Editing an antibody Fv against a cyclin-dependent kinase regulatory subunit

The target is a fungal cyclin-dependent kinase regulatory subunit, or possibly one domain of it, with the sequence: MSNSDQRAEDIAAHREEIYYSSRYSDDENEYRHVTLPKQIARWVPEGRLMSEEEWRDLGVQQSAGWEHYMIHAPEPHILLFRREKDYQLKYPNGKPKQSTSSTTTATKAGAVGGLAG

The site spans helices, strands and loops, and is rich in charged and polar side chains. The binder is an antibody Fv that starts as: VH: QVQLVQSGAEVKKPGASVKVSCKASGYTFTYYIMHWVRQAPGQGLEWMGRIRPNNGWTKYAPRLQDRVTMTRDTSTSTVYMELSSLRSEDTAVYYCAREDDDQAMDYWGQGTTVTVSS VL: DVVMTQSPLSLPVTLGQPASISCKSSQSLQKIGKDIELHWFQQRPGQSPRRLIYKVSNRDSGVPDRFSGSGSGTDFTLKISRVEAEDVGVYYCMQTKFSPGTFGQGTRLEIK

The two are predicted to dock like this:
């Protein structure tokens, strides 16, 4: 079985074991942590932060705006996430990335796929 | 504004199938799990199953798994629930509901009444 | 399946008085170092359900502070400090720790 096949099998078999903490906040940000089971955690890149696409591909399912912002070296299977405080109130459709901001929230539902979230 | 808009009421005979749609808007469709929950007249809520819209993975209530199929179309941001081999006890209002970051359904569709009668 | 048992099933209350709804699970929802996945929903007459409280005690946005949740292990409580006319409806607890997720049978709150 190839590494890519084993990775997909581990994620499919263990995705229901991922733990998602409640949110907590300071004055500027809100945070949460996500704990991966061992069978998924083995696929976390060593020594670097993951992009949104990378951690979503591991089976993490959460709303927009979360950033993998820190590695907790003693327990790297605990993913640490941060986003702007009150993010969902401020950006119900997600924050546009590197796009013309004036058209983002005015775009009709049928064009949602064209907006960065 | 998050919205879940469901298809209209259906009247079916025993043994038929029904397919209910739920169109999502106002959020990134693939980031949130969608649940289906039904409510027989005068009764409580019954969880039917859920679907991950990003990859189509499903989990069904064991009592219904032989008769229920959930699918999605990411191009239209729509989830479907199909229930086959209908019986009179399947008469209910069927709801779609979005699961948020806290593993609980935060937004619910308006409901679709399905009536199964001979 | 985890059975969720609510009591009472019918709760007539005088306006302005407190109300309390119990929800018991057939298995402990406790997990060391992790949040308890016990949620409360309100269904007003003729409406879809609405989330009130998630993970035991967290009020959803727009839910009045007269609603509060508490509990641990197998025993959970929803309280309304002062019942108002708009609180009429059916209240459901739900656990999502175990698959399948399961609802209590509901508590109908009515004004006397």
């Amino acid at each position: 079985m190839s590494n890519s096949d084993q990775r997909a099998e581990d994620i499919a078999a263990h995705r229901e074991e991922i733990y998602y903490s409640s949110r907590y906040s300071d004055d500027e940000n809100e945070y949460r942590h996500v704990t991966l089971p061992k069978q998924i955690a083995r696929w976390v890149p060593e020594g670097r932060l993951m992009s949104e696409e990378e951690w979503r591909d591991l089976g993490v399912q959460q709303s927009a705006g979360w950033e993998h912002y820190m590695i907790h070296a003693p327990e790297p299977h605990i993913l640490l996430f941060r986003r702007e405080k009150d993010y969902q109130l401020k950006y119900p459709n997600g924050k546009p990335k590197q796009s013309t901001s004036s058209t983002t929230t005015a775009t009709k539902a049928g064009a949602v796929g064209g907006l960065a979230g | 504004q998050v919205q879940l808009v469901q298809s209209g009421a259906e009247v079916k005979k025993p043994g038929a199938s029904v397919k209910v749609s739920c169109k999502a808007s106002g959020y990134t469709f693939t980031y949130y799990i969608m649940h289906w929950v039904r409510q027989a007249p005068g009764q409580g809520l019954e969880w039917m199953g859920r679907i991950r819209p990003n990859n189509g993975w499903t989990k069904y209530a064991p009592r219904l798994q032989d008769r229920v199929t959930m699918t999605r179309d990411t191009s239209t941001s729509t989830v479907y629930m199909e229930l086959s081999s209908l019986r009179s006890e399947d008469t209910a209002v069927y709801y779609c509901a979005r699961e948020d970051d806290d593993q609980a359904m935060d937004y619910w569709g308006q409901g679709t009444t399905v009536t199964v009668s001979s | 399946d985890v059975v969720m048992t609510q009591s009472p099933l019918s709760l007539p209350v005088t306006l302005g008085q407190p109300a309390s709804i119990s929800c018991k699970s057939s298995q402990s929802l406790q997990k060391i170092g992790k949040d308890i996945e016990l949620h409360w929903f309100q269904q007003r007459p003729g409406q879809s359900p609405r989330r009130l409280i998630y993970k035991v005690s967290n009020r959803d946005s727009g839910v009045p502070d007269r609603f509060s949740g508490s509990g641990s292990g197998t025993d959970f409580t929803l309280k309304i400090s002062r019942v108002e006319a708009e609180d009429v409806g059916v209240y459901y607890c739900m656990q999502t720790k175990f698959s399948p997720g399961t609802f209590g049978q509901g508590t109908r709150l009515e004004i006397k």

Binder residues carry H: for the heavy chain or L: for the light chain, and target residues have no prefix. Numbering runs sequentially along each chain and follows no antibody scheme. All structures, and the effect of every edit, are computed rather than measured. Each round edits the best design so far, called the parent.

Round 1 makes H:Y32H in CDR-H1, where the tyrosine rests against S63 and hydrogen bonds to Q88. The variant is predicted to bind more strongly than the starting design and becomes the parent. Histidine keeps the S63 contact and gives up the bond to Q88, and the Fv shifts on the target. The smaller ring may allow a better seating, though the contacts alone do not explain the gain.

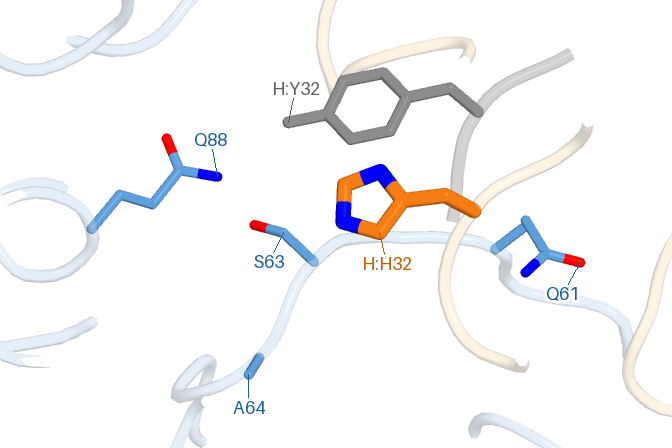
H:Y32H near Q61, S63, A64 and Q88, with the old side chain in gray, the new one in orange and target residues in blue. These views use one predicted model apiece and draw its polar contacts as dashes; some don't hold up in repeat predictions, and the text doesn't count them.

Round 2 reverses a charge in CDR-L1 with L:K31E, at a lysine that has no lasting contact with the target. Binding is expected to stay level, and the parent is kept. The glutamate finds no partner either, which probably explains the indifference, although the pose moves and H:R52 loses its hydrogen bond to Q61.

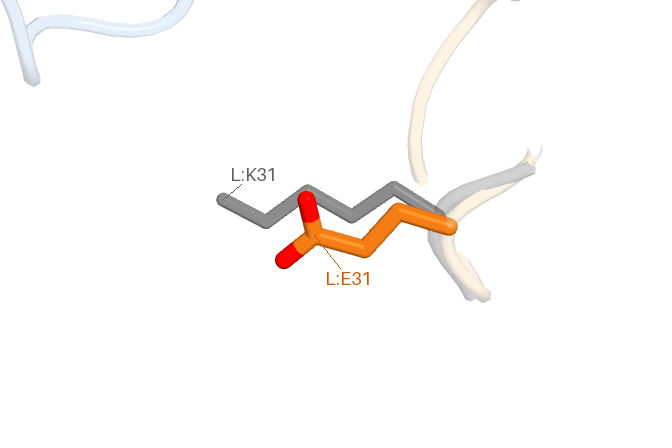
L:K31E, with no target residue near enough to draw.

Round 3 combines H:R50H and H:R52Y in CDR-H2 with L:K34R in CDR-L1. H:R50 forms a salt bridge with E16, and L:K34 lies against Y19. H:R52 hydrogen bonds to Q61 and the G59 backbone, while pressing against the similarly charged R15. Predicted affinity is improved, and all three edits pass into the parent.

In the shifted pose, H:Y52 packs against R15 and Q61, H:H50 only grazes E16, and L:R34 stays on Y19. New salt bridges join H:K59 to E16 and H:D101 to R23. Relief of repulsion near R15 is a plausible reason for the gain, but this round cannot credit any single edit.

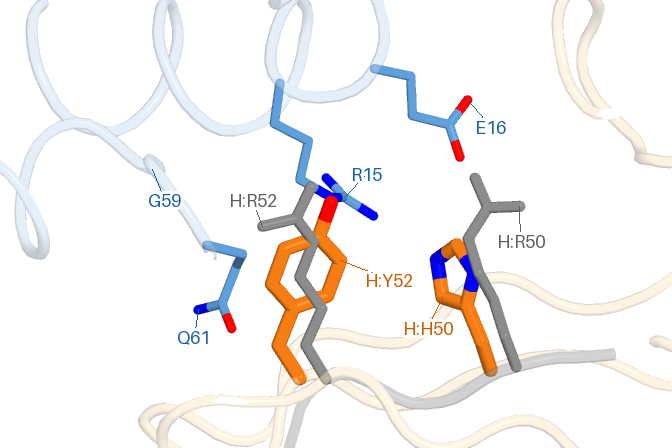
H:R52Y and H:R50H with R15, E16, G59 and Q61.

Round 4 makes H:Y27L, H:N54Y and L:R34L. In the parent, the backbone of H:Y27 in CDR-H1 hydrogen bonds to N93, H:N54 in CDR-H2 bonds to Q61, and L:R34 leans on Y19. The variant is modelled as binding less strongly than the parent and is set aside.

Both leucines preserve the earlier contacts, while H:Y54 leaves Q61 to lie against R56 and bond to D57. H:T28 and H:Y52 gain contacts, but H:Y31 loses its bond to E52, H:Y52 leaves R15, and H:W57 leaves A12. The new interactions apparently fail to repay those displaced.

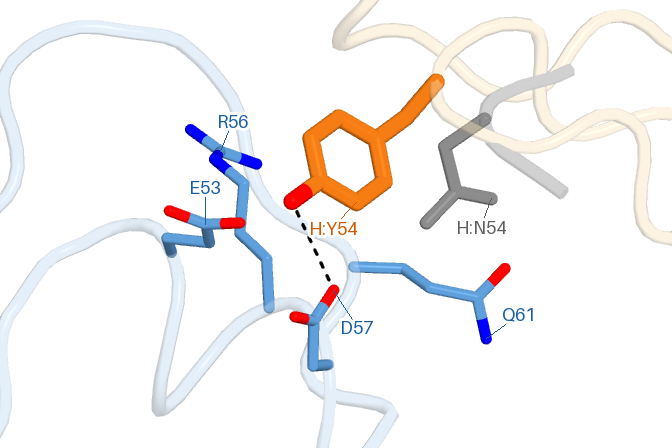
H:N54Y with E53, R56, D57 and Q61.

Round 5 makes H:Y27R, L:G33R and L:K55P. H:Y27 has its backbone bond to N93, and L:G33 in CDR-L1 just brushes Y19. L:K55 in CDR-L2 hydrogen bonds to the Y20 backbone and sits near the like charge of R32. Binding is expected to fall sharply, so the parent stands.

H:R27 engages N93, G94 and P96, but L:R33 only skims Y19 and E75, and L:P55 scarcely reaches S22. The contacts with E52, R15 and A12 lost in round 4 disappear again. Proline cannot donate the lysine's hydrogen bond, which may contribute, although its effect is not separated from those of the arginines.

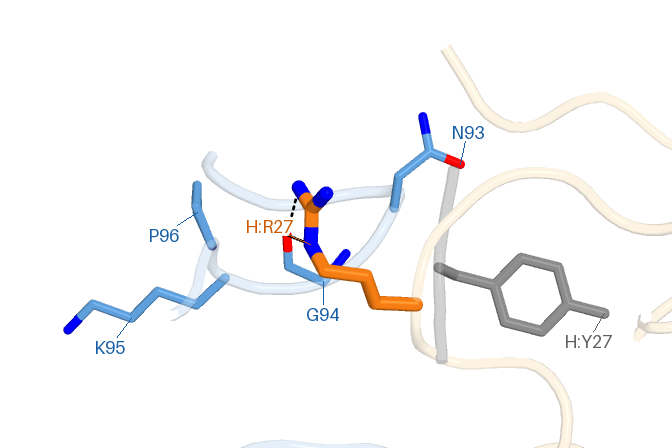
H:Y27R with N93, G94, K95 and P96, the old binder laid onto the new pose.

Round 6 tries L:R34K, restoring the original lysine where arginine packs against Y19. Predicted affinity is unaltered, and the parent retains arginine. Lysine makes the same contact, so either long, basic side chain seems to suit the ring. This points to the heavy-chain pair as the source of the gain in round 3.

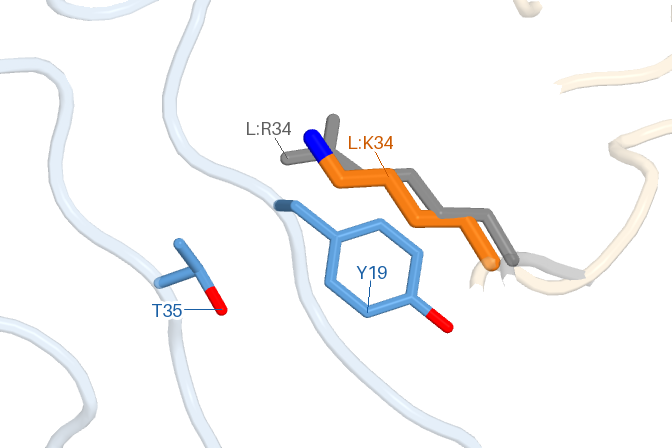
L:R34K with Y19 and T35.

Round 7 makes H:D101P in CDR-H3. The aspartate forms salt bridges with R23 and R83, hydrogen bonds to S63 and W66, and bonds through its backbone to R32, while nestling against R32, Q62 and S63. The variant is predicted to bind far less strongly than the parent and is dropped.

Proline merely rests against Y20 and Q62. H:D102 picks up a salt bridge with R32, but H:I33 comes away from Q61 and H:Q103 from Y20. With neither a carboxylate nor a backbone NH, proline is presumably unable to satisfy this basic, polar pocket.

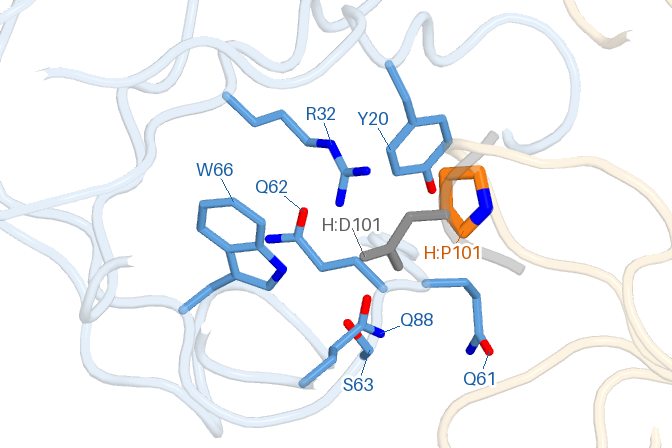
H:D101P with Y20, R32, Q62, S63 and W66.

Round 8 pairs L:D35P in CDR-L1 with L:S99F and L:G101P in CDR-L3. L:D35 hydrogen bonds to Y19 and S22, L:S99 bonds to E16, and L:G101 has no regular partner on the target. Binding is expected to decrease, and the edits are discarded. L:P35 only lies against Y19, and neither new CDR-L3 residue holds a contact. The lost hydrogen bonds are the likely cost.

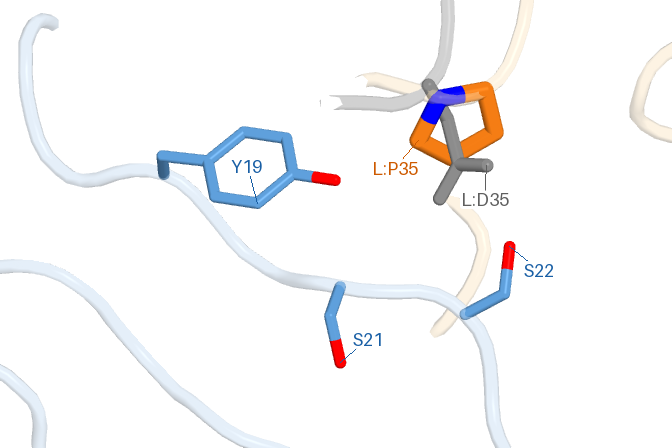
L:D35P with Y19, S21 and S22.

Round 9 takes L:G101P alone, at the glycine that makes no stable contact. Computed affinity is essentially unaltered, and the parent stays. Proline also remains clear of the target, and the salt bridge from H:D101 to R23 lapses without evident cost. The decline in round 8 therefore probably comes from L:D35P, L:S99F or both.

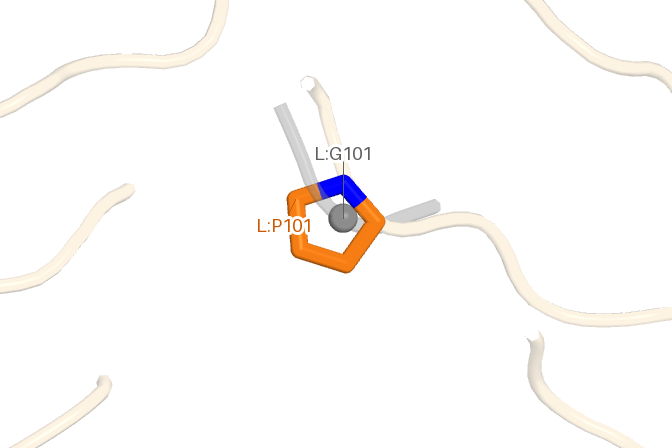
L:G101P, with no target residue close enough to show.

Round 10 makes H:W57V in CDR-H2, where tryptophan lies across I11, A12 and R15. The variant is predicted to bind about as strongly as the parent, which is retained. Valine keeps none of these contacts, suggesting that the large ring contributes less than its footprint implies.

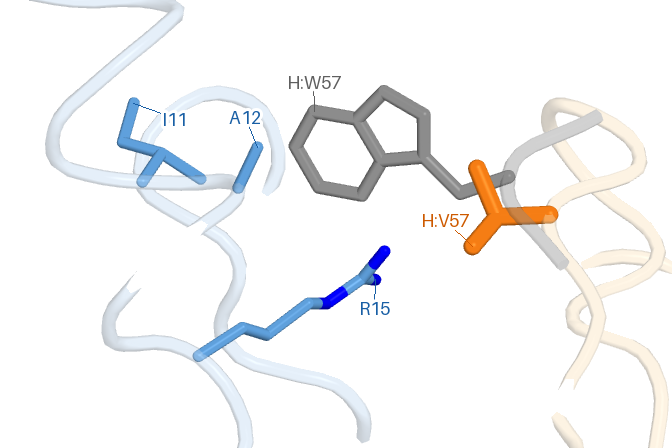
H:W57V with I11, A12 and R15.

Round 11 makes H:I33L, H:Y52F and L:S99D. H:I33 in CDR-H1 touches Q61, H:Y52 touches R15 and Q61, and L:S99 hydrogen bonds to E16. Binding is expected to weaken, and the parent is unchanged. Leucine and phenylalanine both stay on Q61, but the ring leaves R15, and L:D99 places a negative charge beside E16. Trading a hydrogen bond for repulsion is a reasonable explanation, though the heavy-chain edits may share the blame.

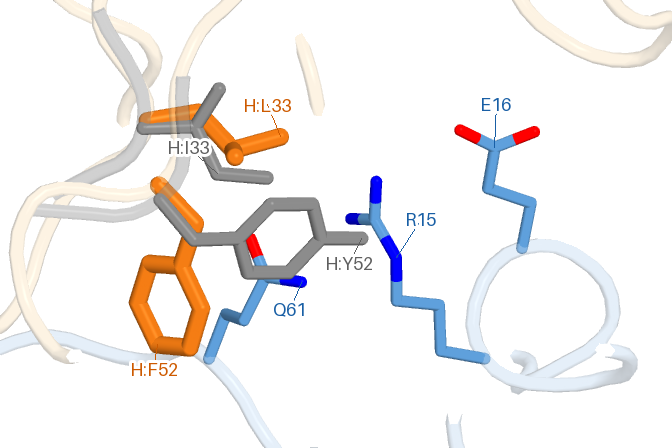
H:Y52F and H:I33L with R15, E16 and Q61.

Round 12 makes H:Y52H, H:D101L and L:S99E. These replace the ring on R15 and Q61, the aspartate bonded into the pocket around R32, S63 and R83, and the serine bonded to E16. Predicted affinity is severely compromised, and the variant is dropped. No reliable pose emerges, so its contacts cannot be read. Loss of the aspartate would fit round 7, but the other edits may add to the damage.

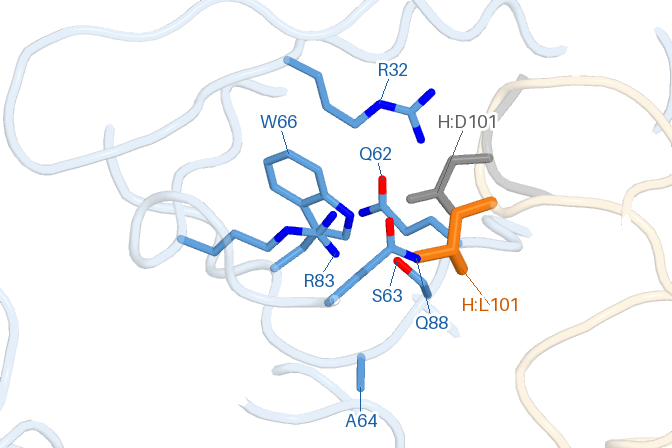
H:D101L with R32, Q62, S63, W66 and R83, the variant laid onto the parent's pose.

Round 13 makes H:N55D in CDR-H2, where the asparagine has no persistent contact. The variant is predicted to bind more strongly and becomes the parent. Aspartate forms a salt bridge with R15, while H:W57 gains contact with E16 and H:D101 loses its bridge to R23. Because asparagine and aspartate are nearly the same shape, the added charge is the likely cause.

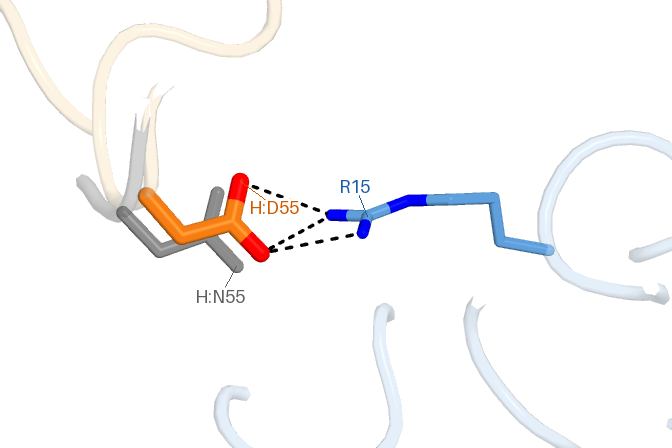
H:N55D with R15.

Round 14 lengthens an acidic side chain with L:D35E, at the aspartate that hydrogen bonds to Y19 and S22. Binding is expected to hold level, so the parent keeps aspartate. Glutamate preserves those bonds and adds packing against S22. Elsewhere, H:D102 loses its salt bridge with R23, and L:K55 no longer sits close to R32. Either carboxylate seems able to serve this loop.

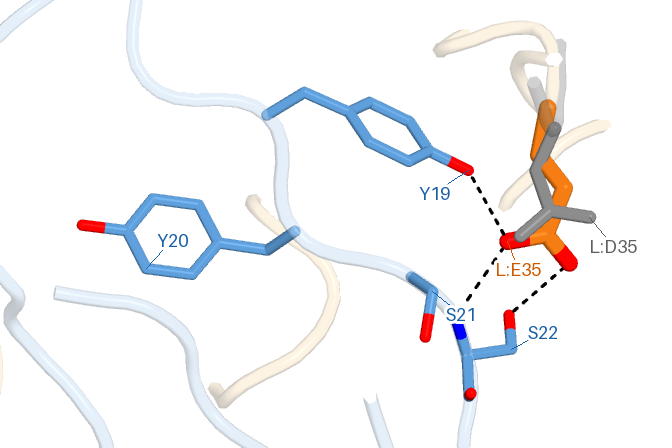
L:D35E with Y19, Y20, S21 and S22.

Round 15 makes H:T30N in CDR-H1, where threonine has only a glancing contact with Q61. Predicted affinity is unaltered, and the edit is not adopted. The asparagine bonds to Q61 through its backbone, as threonine does in the starting design, so the side chain probably matters little.

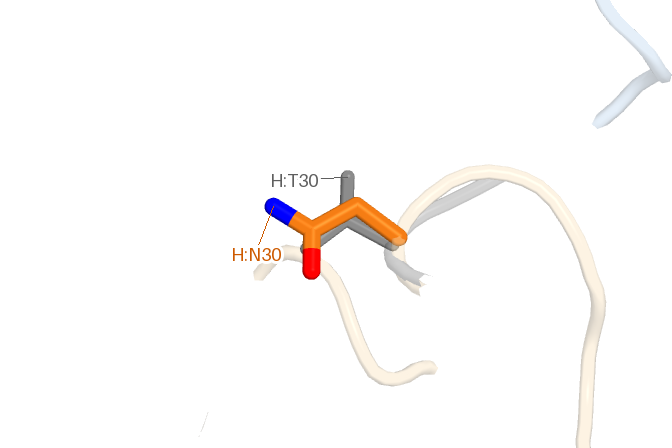
H:T30N, with no target residue near enough to draw.

The best design is the parent from round 13, carrying H:Y32H, H:R50H, H:R52Y, H:N55D and L:K34R. It has a confidently modelled interface and is predicted to bind far more strongly than the starting design. Its sequence is: VH: QVQLVQSGAEVKKPGASVKVSCKASGYTFTYHIMHWVRQAPGQGLEWMGHIYPNDGWTKYAPRLQDRVTMTRDTSTSTVYMELSSLRSEDTAVYYCAREDDDQAMDYWGQGTTVTVSS VL: DVVMTQSPLSLPVTLGQPASISCKSSQSLQKIGRDIELHWFQQRPGQSPRRLIYKVSNRDSGVPDRFSGSGSGTDFTLKISRVEAEDVGVYYCMQTKFSPGTFGQGTRLEIK

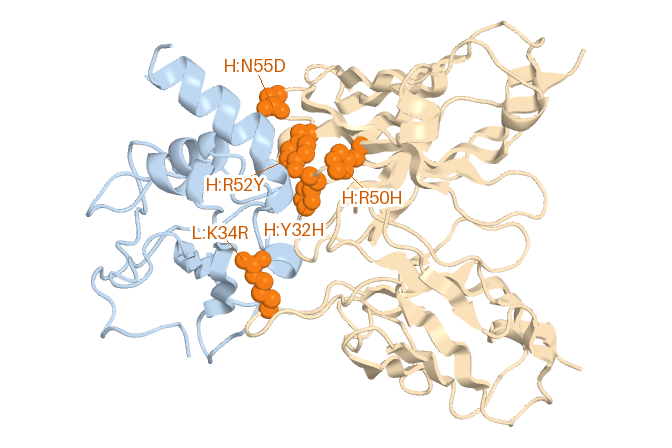
The final complex, with the target in pale blue, the binder in pale orange and the side chains that differ from the start as orange spheres.

Against this target, the predictions favor above all an aspartate at H:101, bonded to R32, R83, S63 and W66. Facing the helix that bears R15 and E16, they favor a less positive CDR-H2: aspartate at H:55 to pair with R15, and the combination of tyrosine at H:52 and histidine at H:50, with H:H50 and H:K59 engaging E16. Beside S63, histidine is preferred to tyrosine at H:32. Evidence from combined edits, which is less certain, supports keeping the hydrogen bonds from H:N54 to Q61, from L:K55 to Y20, from L:S99 to E16, and from either acid at L:35 to Y19 and S22.

The predictions tolerate lysine or arginine at L:34, as well as the substitutions tried at H:30, H:57, L:31 and L:101. They most clearly disfavor a nonpolar residue at H:101. More tentatively, they argue against an acid at L:99 beside E16, and against proline in place of the hydrogen-bonding residues at L:35 and L:55.